# A nanobody against a putative transcriptional regulator from Methanoregula

A helical leucine, with two lysines just before it in the sequence, was the most distinctive residue of this site. The target was a putative transcriptional regulator from Methanoregula, possibly just one domain of it, and the binder was a nanobody. All structures and binding outcomes here were computed, not measured.

Target sequence: MREEEIFGRMLQEERKAKNISQEKLAKLAGLDRTFISLIENGKRSPTFSTILKICSSLDIAPSELFSIYEKKDPDYRIRKGGKQ

Starting nanobody: QVQLQESGGGLVQPGGSLRLSCAASGRISSILVMGWFRQAPGKGREFVASINFILDRTDYTDSVKGRFTISRDNAKNTMYLQMNNLKPEDTATYYCARVRGWSGIFEVEDAIHWGQGTQVTVSS

Structure prediction before any mutation:
Amino acid sequence: MREEEIFGRMLQEERKAKNISQEKLAKLAGLDRTFISLIENGKRSPTFSTILKICSSLDIAPSELFSIYEKKDPDYRIRKGGKQ
Amino acid sequence: QVQLQESGGGLVQPGGSLRLSCAASGRISSILVMGWFRQAPGKGREFVASINFILDRTDYTDSVKGRFTISRDNAKNTMYLQMNNLKPEDTATYYCARVRGWSGIFEVEDAIHWGQGTQVTVSS
Repeated sequence: MREEEIFGRMLQEERKAKNISQEKLAKLAGLDRTFISLIENGKRSPTFSTILKICSSLDIAPSELFSIYEKKDPDYRIRKGGKQ
Repeated sequence: QVQLQESGGGLVQPGGSLRLSCAASGRISSILVMGWFRQAPGKGREFVASINFILDRTDYTDSVKGRFTISRDNAKNTMYLQMNNLKPEDTATYYCARVRGWSGIFEVEDAIHWGQGTQVTVSS
């Protein structure tokens, strides 16, 4: 799905910016590396629990992660106030 | 910023017990996982135990399983390490740390904030 592709790409960028491998992120989060790869490639939608584990492992607030997501999702119109 | 202060170290005979404390202050809302590490003279710092503050899940290095218990006070920002049946090889400086991650065994580079350390000496 489009949202999963955007989220996965964002996650990959944030992980790489912190110099954390997929294997290391998986270990820190208590997840499989294959699962991290599927999320990053847009092949899996993470649960809320999975998002919290990833945020703790990247040392990033969940609110900050979603702020980054909103900047990367051009079709997210609710926050833009496009109602006239 | 998180600030961590250990206490409770000392000299103890083999087979004895000590309880270490780690008090956290500052931006404590960012603390999800805490751990204990130790550094023996002339050696690198190594993981001892961790606790996830959401789940109260604990994890230990193999050499301390069954002898050490990590815990926390639910109402306070304090973590503990109960050390029983102490052995000479447990002699080290013990550090508490806030670590990135969710659960499991952690490495030194996973620590974001460190305490100053408390000395534990196990000697006849």

Numbering runs sequentially along each chain and follows no antibody scheme. The nanobody initially bound through CDR3 in the model, with four side chains against the target's Leu28. Its acidic residues paired with target Lys24 and Lys27, and its Arg98 with target Asp59. Each mutant was compared with the parent, meaning the best design up to that point.

## F106W

Phe106 in CDR3 rested against the target's Leu28. According to the prediction, the F106W mutant bound worse than the parent, which was retained. No reliable pose emerged. Tryptophan preserves aromatic character, but its second ring may have been too bulky for this spot.

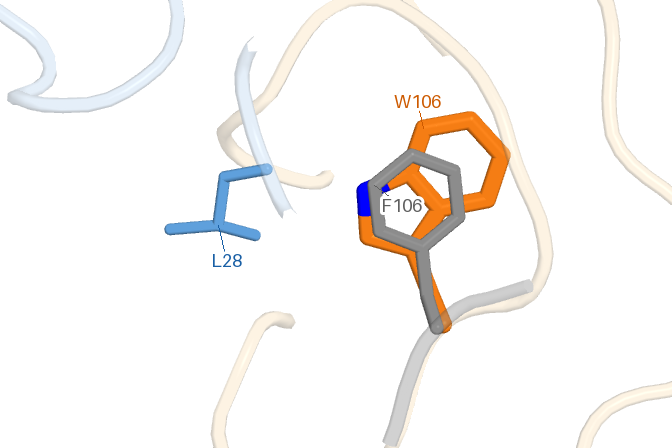
F106W beside target Leu28, with the old side chain in gray, the new one in orange and target residues in blue. Only one of the repeated predictions is pictured each time, with dashes for its possible hydrogen bonds; only those that persist from model to model count as bonds in the text.

## I112V

Ile112, late in CDR3, lay against the target's Asp59. Computation placed I112V about level with the parent, and it was not adopted. Valine made the same contact, suggesting that isoleucine's extra carbon contributed little.

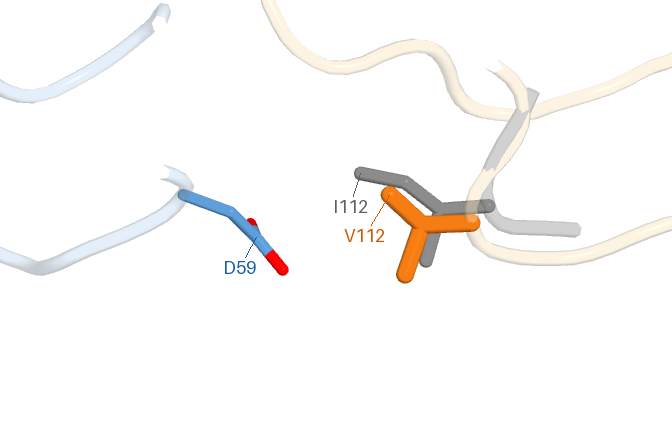
I112V with target Asp59.

## W102L

Trp102 in CDR3 packed against target Ala29 and Lys53 and shared a backbone hydrogen bond with target Leu28. When modeled, W102L appeared to impair binding severely, so it was dropped. The mutant could not be placed with confidence. Leucine is hydrophobic too, but probably lacked the broad, flat face needed to cover the alanine and the lysine's carbon chain.

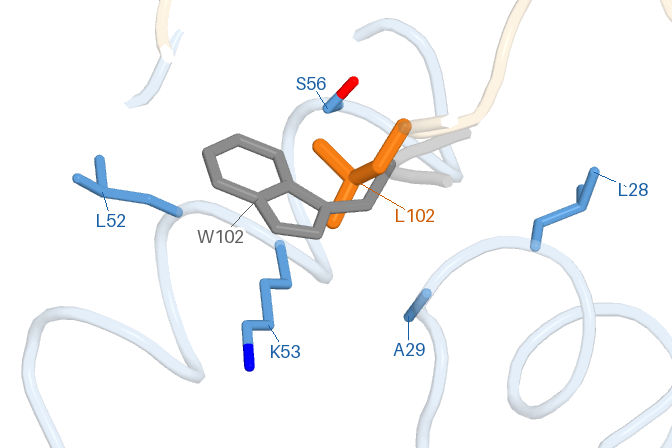
W102L among target Leu28, Ala29, Leu52, Lys53 and Ser56.

## I105P

Ile105 in CDR3 only grazed the target's Lys27. The computed verdict on I105P was a roughly equivalent binder, and the parent stayed. Proline grazed the same lysine, while the nanobody's Ser103 gained a backbone hydrogen bond with target Leu28. The loop apparently tolerated proline's constraint, though the added bond brought no clear benefit.

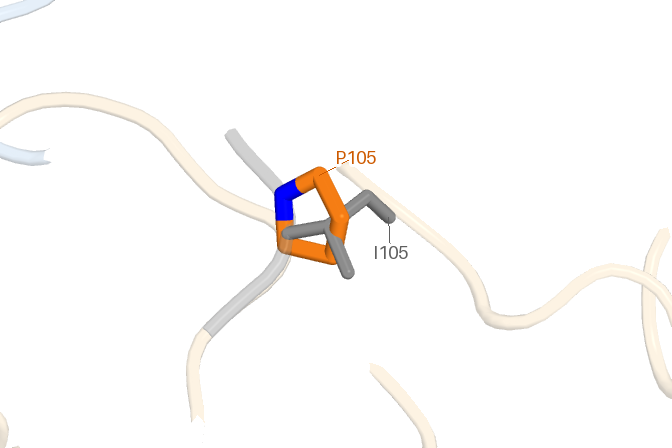
I105P, with no target residue near enough to draw.

## L32I + I105L + E109D + I112E

Leu32 in CDR1 brushed target Ser56. In CDR3, Ile105 and Glu109 lightly touched target Lys27 and Lys24, respectively, and Ile112 packed against target Asp59. The combined mutant was predicted to bind far worse than the parent and was discarded. It had no dependable pose. Placing glutamate beside the negatively charged Asp59 may have caused repulsion, but the four replacements could not be separated here.

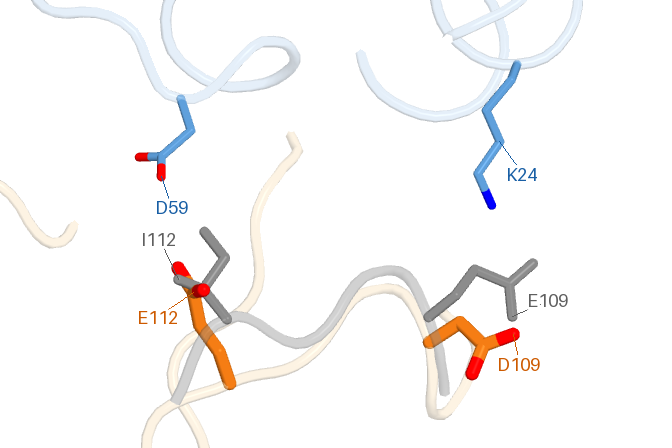
I112E and E109D with target Lys24 and Asp59.

## L32I

This mutant changed only Leu32, the CDR1 residue in faint contact with target Ser56. The calculation ranked L32I above the parent, and it became the new parent.

Ile32 now packed properly against Ser56. In CDR3, Arg100 added a contact with target Ser57, Trp102 added one with Ser56, and Glu109 formed a salt bridge with target Lys24. Isoleucine branches closer to the backbone than leucine, and this shape may have helped both loops settle against the helix. The result also suggested that the preceding mutant's loss involved its other replacements.

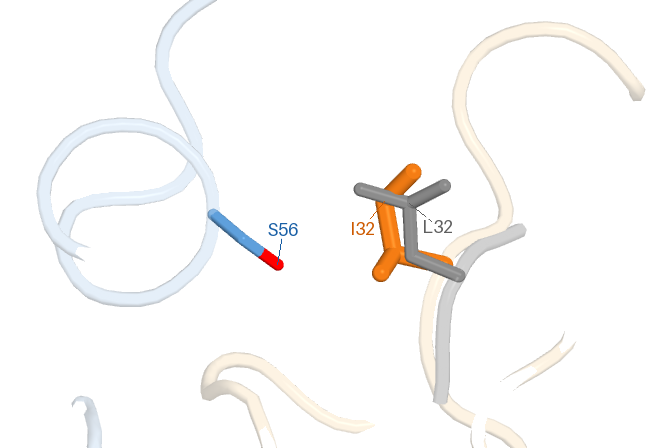
L32I with target Ser56.

## S103V

Ser103 in CDR3 made only glancing contact with target Lys27 and Leu28. In the model, S103V appeared to enhance binding, and it was carried forward.

Val103 formed a backbone hydrogen bond with Leu28, although the nanobody's Glu109 lost its salt bridge to target Lys24. Valine favors an extended backbone and may have steadied the loop in a bonding geometry. The bond alone was probably not the whole explanation, since it had also appeared with I105P without a gain.

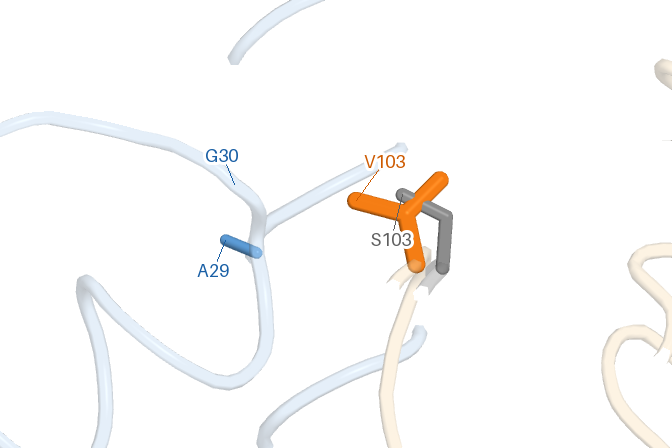
S103V near target Ala29 and Gly30.

## G101Y

Gly101 in CDR3 used its backbone for hydrogen bonding to target Ser56, including a link between the two main chains. The predicted verdict on G101Y was a greatly impaired binder, and the parent was kept. No convincing pose was found. Having no side chain likely let glycine approach the helix closely, whereas a tyrosine ring would crowd it or force the loop to bend differently.

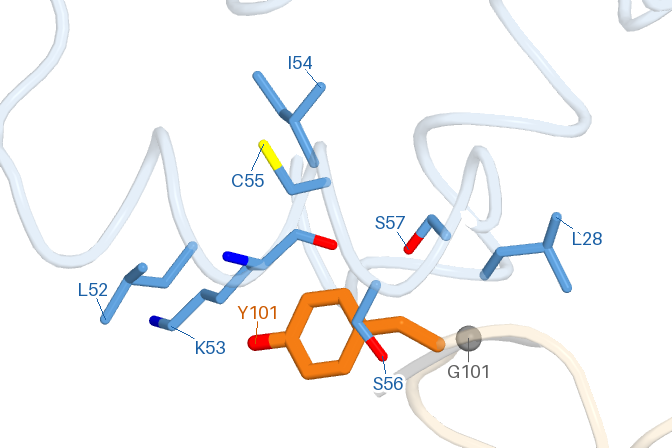
G101Y laid onto the parent's pose, with target Leu28 and the stretch from Leu52 to Ser57.

## I28T

The nanobody's Ile28, in CDR1, had no lasting contact with the target. According to the prediction, I28T bound much as the parent did, and it was set aside. Threonine also stayed clear of the target, which probably explained why added polarity mattered so little.

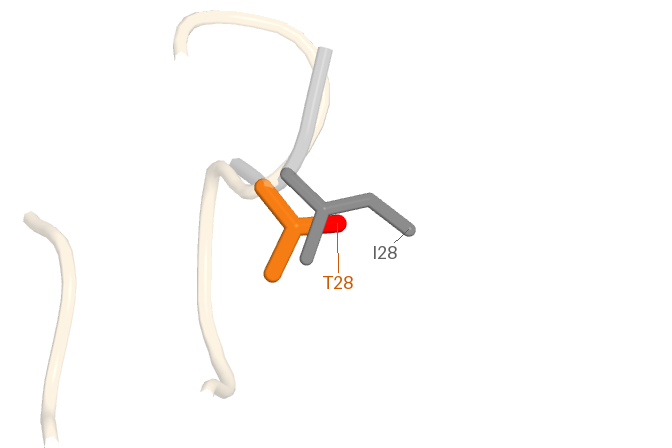
I28T, with no target residue within drawing range.

## R100D + G101T + V103I + D110S

All four positions lay in CDR3. Arg100 packed against target Leu28, Ser57 and Asp59 and hydrogen-bonded to the backbone of target Leu58. Gly101 and Val103 made backbone bonds to target Ser56 and Leu28, respectively. Asp110 paired with target Lys24 and leaned on Leu28.

Computation put this mutant far below the parent, so it was rejected. Its pose was unresolved. It brought a negative charge toward Asp59, added bulk at the glycine and removed a salt-bridge partner. Any of these could have hurt, and none was isolated.

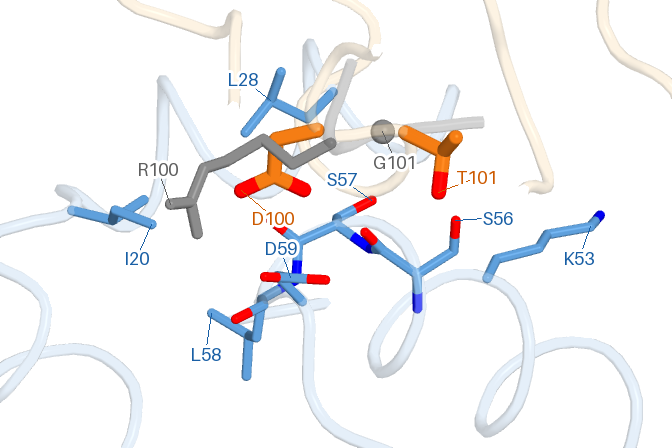
R100D and G101T laid onto the parent's pose, with target residues including Leu28, Ser56, Ser57 and Asp59.

## I28T + L55E + D56G + I112V

The nanobody's Ile28 in CDR1, and its Leu55 and Asp56 in CDR2, made no persistent target contacts, while Ile112 in CDR3 sat against target Asp59. Modeled together, the replacements appeared to improve binding, and all four entered the parent.

Glu55 just reached target Lys53, Val112 kept the Asp59 contact, and Thr28 and Gly56 remained off the interface. I28T and I112V had each looked neutral alone, which hinted at the CDR2 pair, perhaps through attraction to the lysine or a more flexible loop. Neither CDR2 replacement was tested separately, however, and the contacts changed too little to explain the gain.

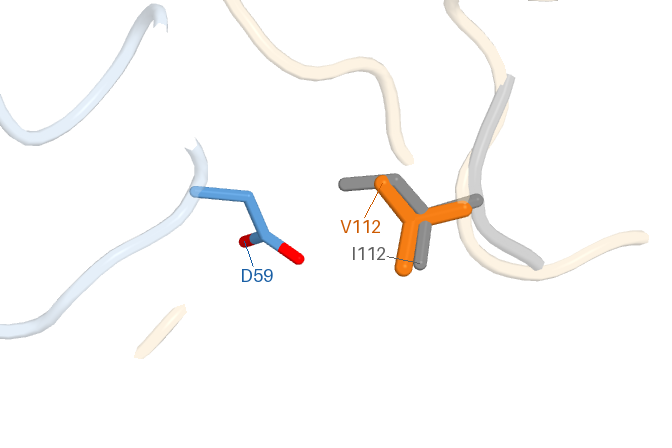
I112V, one of the four replacements, with target Asp59.

## S30N

Ser30 in the nanobody's CDR1 had no steady partner on the target. The computed verdict on S30N was an essentially equivalent binder, leaving the parent unchanged. Asparagine found no partner either, so exchanging small polar residues here seemed unimportant.

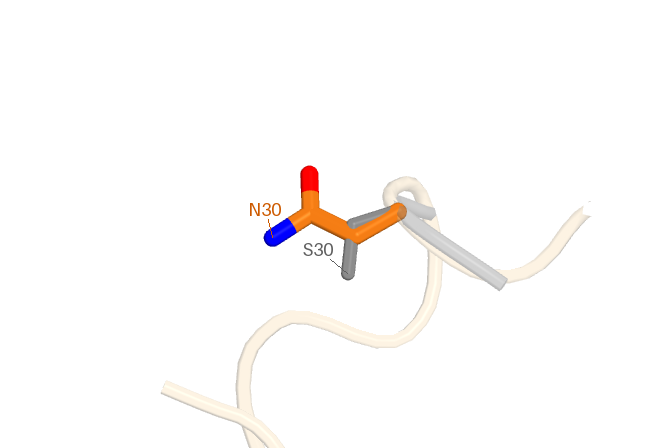
S30N, with no target residue close enough to show.

## V112W

Val112 in CDR3 packed against target Asp59. The V112W mutant was predicted to bind worse than the parent and was not kept. Tryptophan still touched Asp59, but the nanobody's Arg100 lost its contacts with target Ser57 and Asp59 and gained one with target Ile20. The large ring seemed to displace the arginine in a way that neither valine nor isoleucine had.

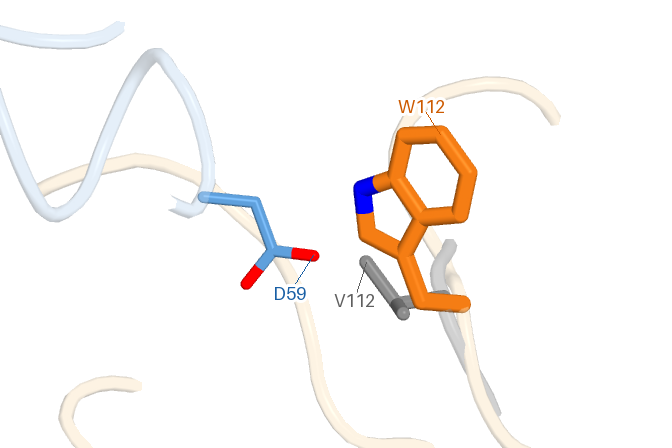
V112W with target Asp59.

## R100D + W102Q + I105E + E107Q

Within CDR3, Arg100 lay against target Leu28, Ser57 and Asp59. Trp102 covered target Ala29, Lys53 and Ser56 and bonded to the Leu28 backbone. Ile105 skimmed target Lys27, and Glu107 formed a salt bridge with target Lys24.

The calculation placed this mutant far below the parent, and it was abandoned. No trustworthy pose was obtained. Losing the tryptophan could have been enough, judging by W102L, but the charge reversal at position 100 and the loss of Glu107's charge were also plausible causes.

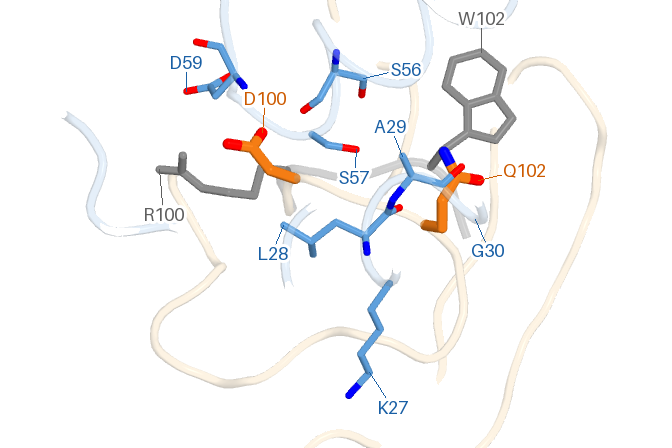
R100D and W102Q laid onto the parent's pose, with target residues including Leu28, Ala29, Ser56 and Asp59.

## V99I

Val99 sat between two target-facing arginines in CDR3 but made no stable contact itself. In the model, V99I appeared to leave binding about the same, and the parent was retained. Isoleucine likewise did not engage the target, and its extra carbon was apparently accommodated.

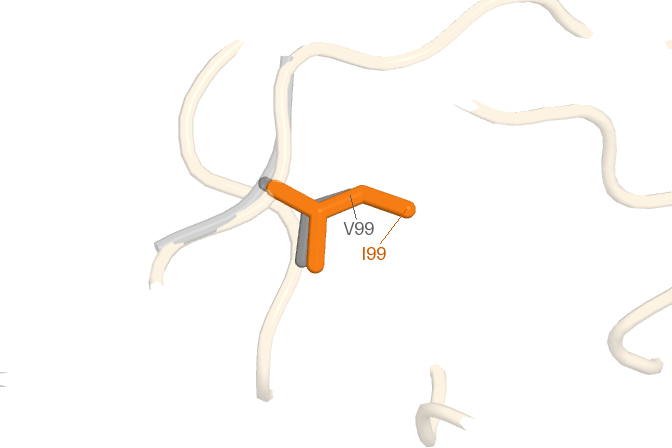
V99I, with no target residue near enough to appear.

## W102Y

Trp102 in CDR3 spanned target Ala29, Lys53 and Ser56, alongside its backbone bond to target Leu28. The predicted verdict on W102Y was an impaired binder, so tryptophan stayed.

Tyrosine preserved the bond and the Ala29 and Lys53 contacts but no longer packed against Ser56, and the nanobody's Arg100 lost target Ser57. Together with the larger loss from leucine, this suggested that an aromatic face mattered and that two rings covered the patch better than one.

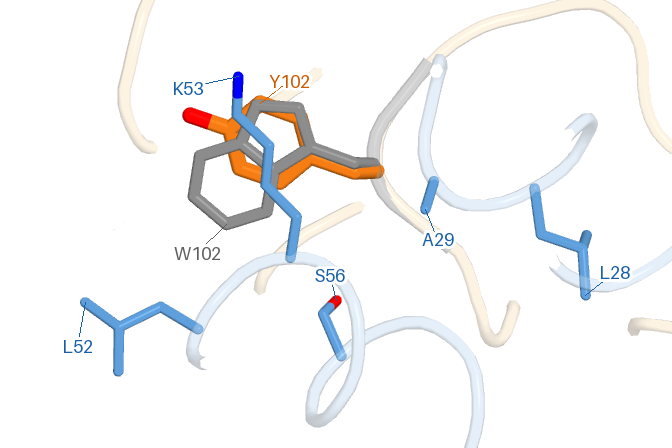
W102Y among target Leu28, Ala29, Leu52, Lys53 and Ser56.

## The best design

The best design carried I28T + L32I + L55E + D56G + S103V + I112V. It was predicted to bind far better than the starting nanobody, with a confidently modeled interface.

Final sequence: QVQLQESGGGLVQPGGSLRLSCAASGRTSSIIVMGWFRQAPGKGREFVASINFIEGRTDYTDSVKGRFTISRDNAKNTMYLQMNNLKPEDTATYYCARVRGWVGIFEVEDAVHWGQGTQVTVSS

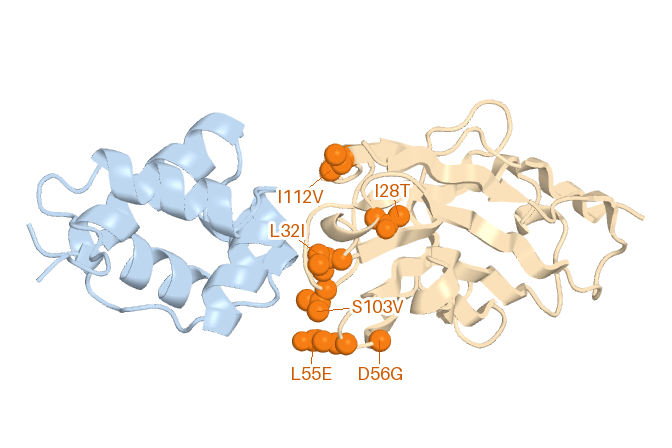
The final complex, with the target in pale blue, the binder in pale orange and side chains that differ from the start as orange spheres.

## What this target wants from a binder

The predictions favored a CDR3 lying close against target Leu28 and Ser56. The clearest needs were a broad aromatic at nanobody position 102, best met by tryptophan, and room for a close backbone approach at 101, provided by glycine. Phenylalanine suited the Leu28 contact at 106. Compact, branched side chains were preferred at supporting positions: isoleucine at 32, valine at 103, and either at 112.

Around this core, the favored models matched the target's charges. Nanobody Arg98 and Arg100 faced Asp59, while Glu107 and Asp110 paired with Lys24, although none of these four was tested alone.

The predictions argued against tyrosine at 101, tryptophan at 106 or 112, and smaller side chains at 102. Acidic residues near target Asp59 also looked unfavorable, but that evidence came only from combined mutants. Nanobody positions 28, 30, 99 and 105 tolerated the single replacements tried, with no clear predicted gain.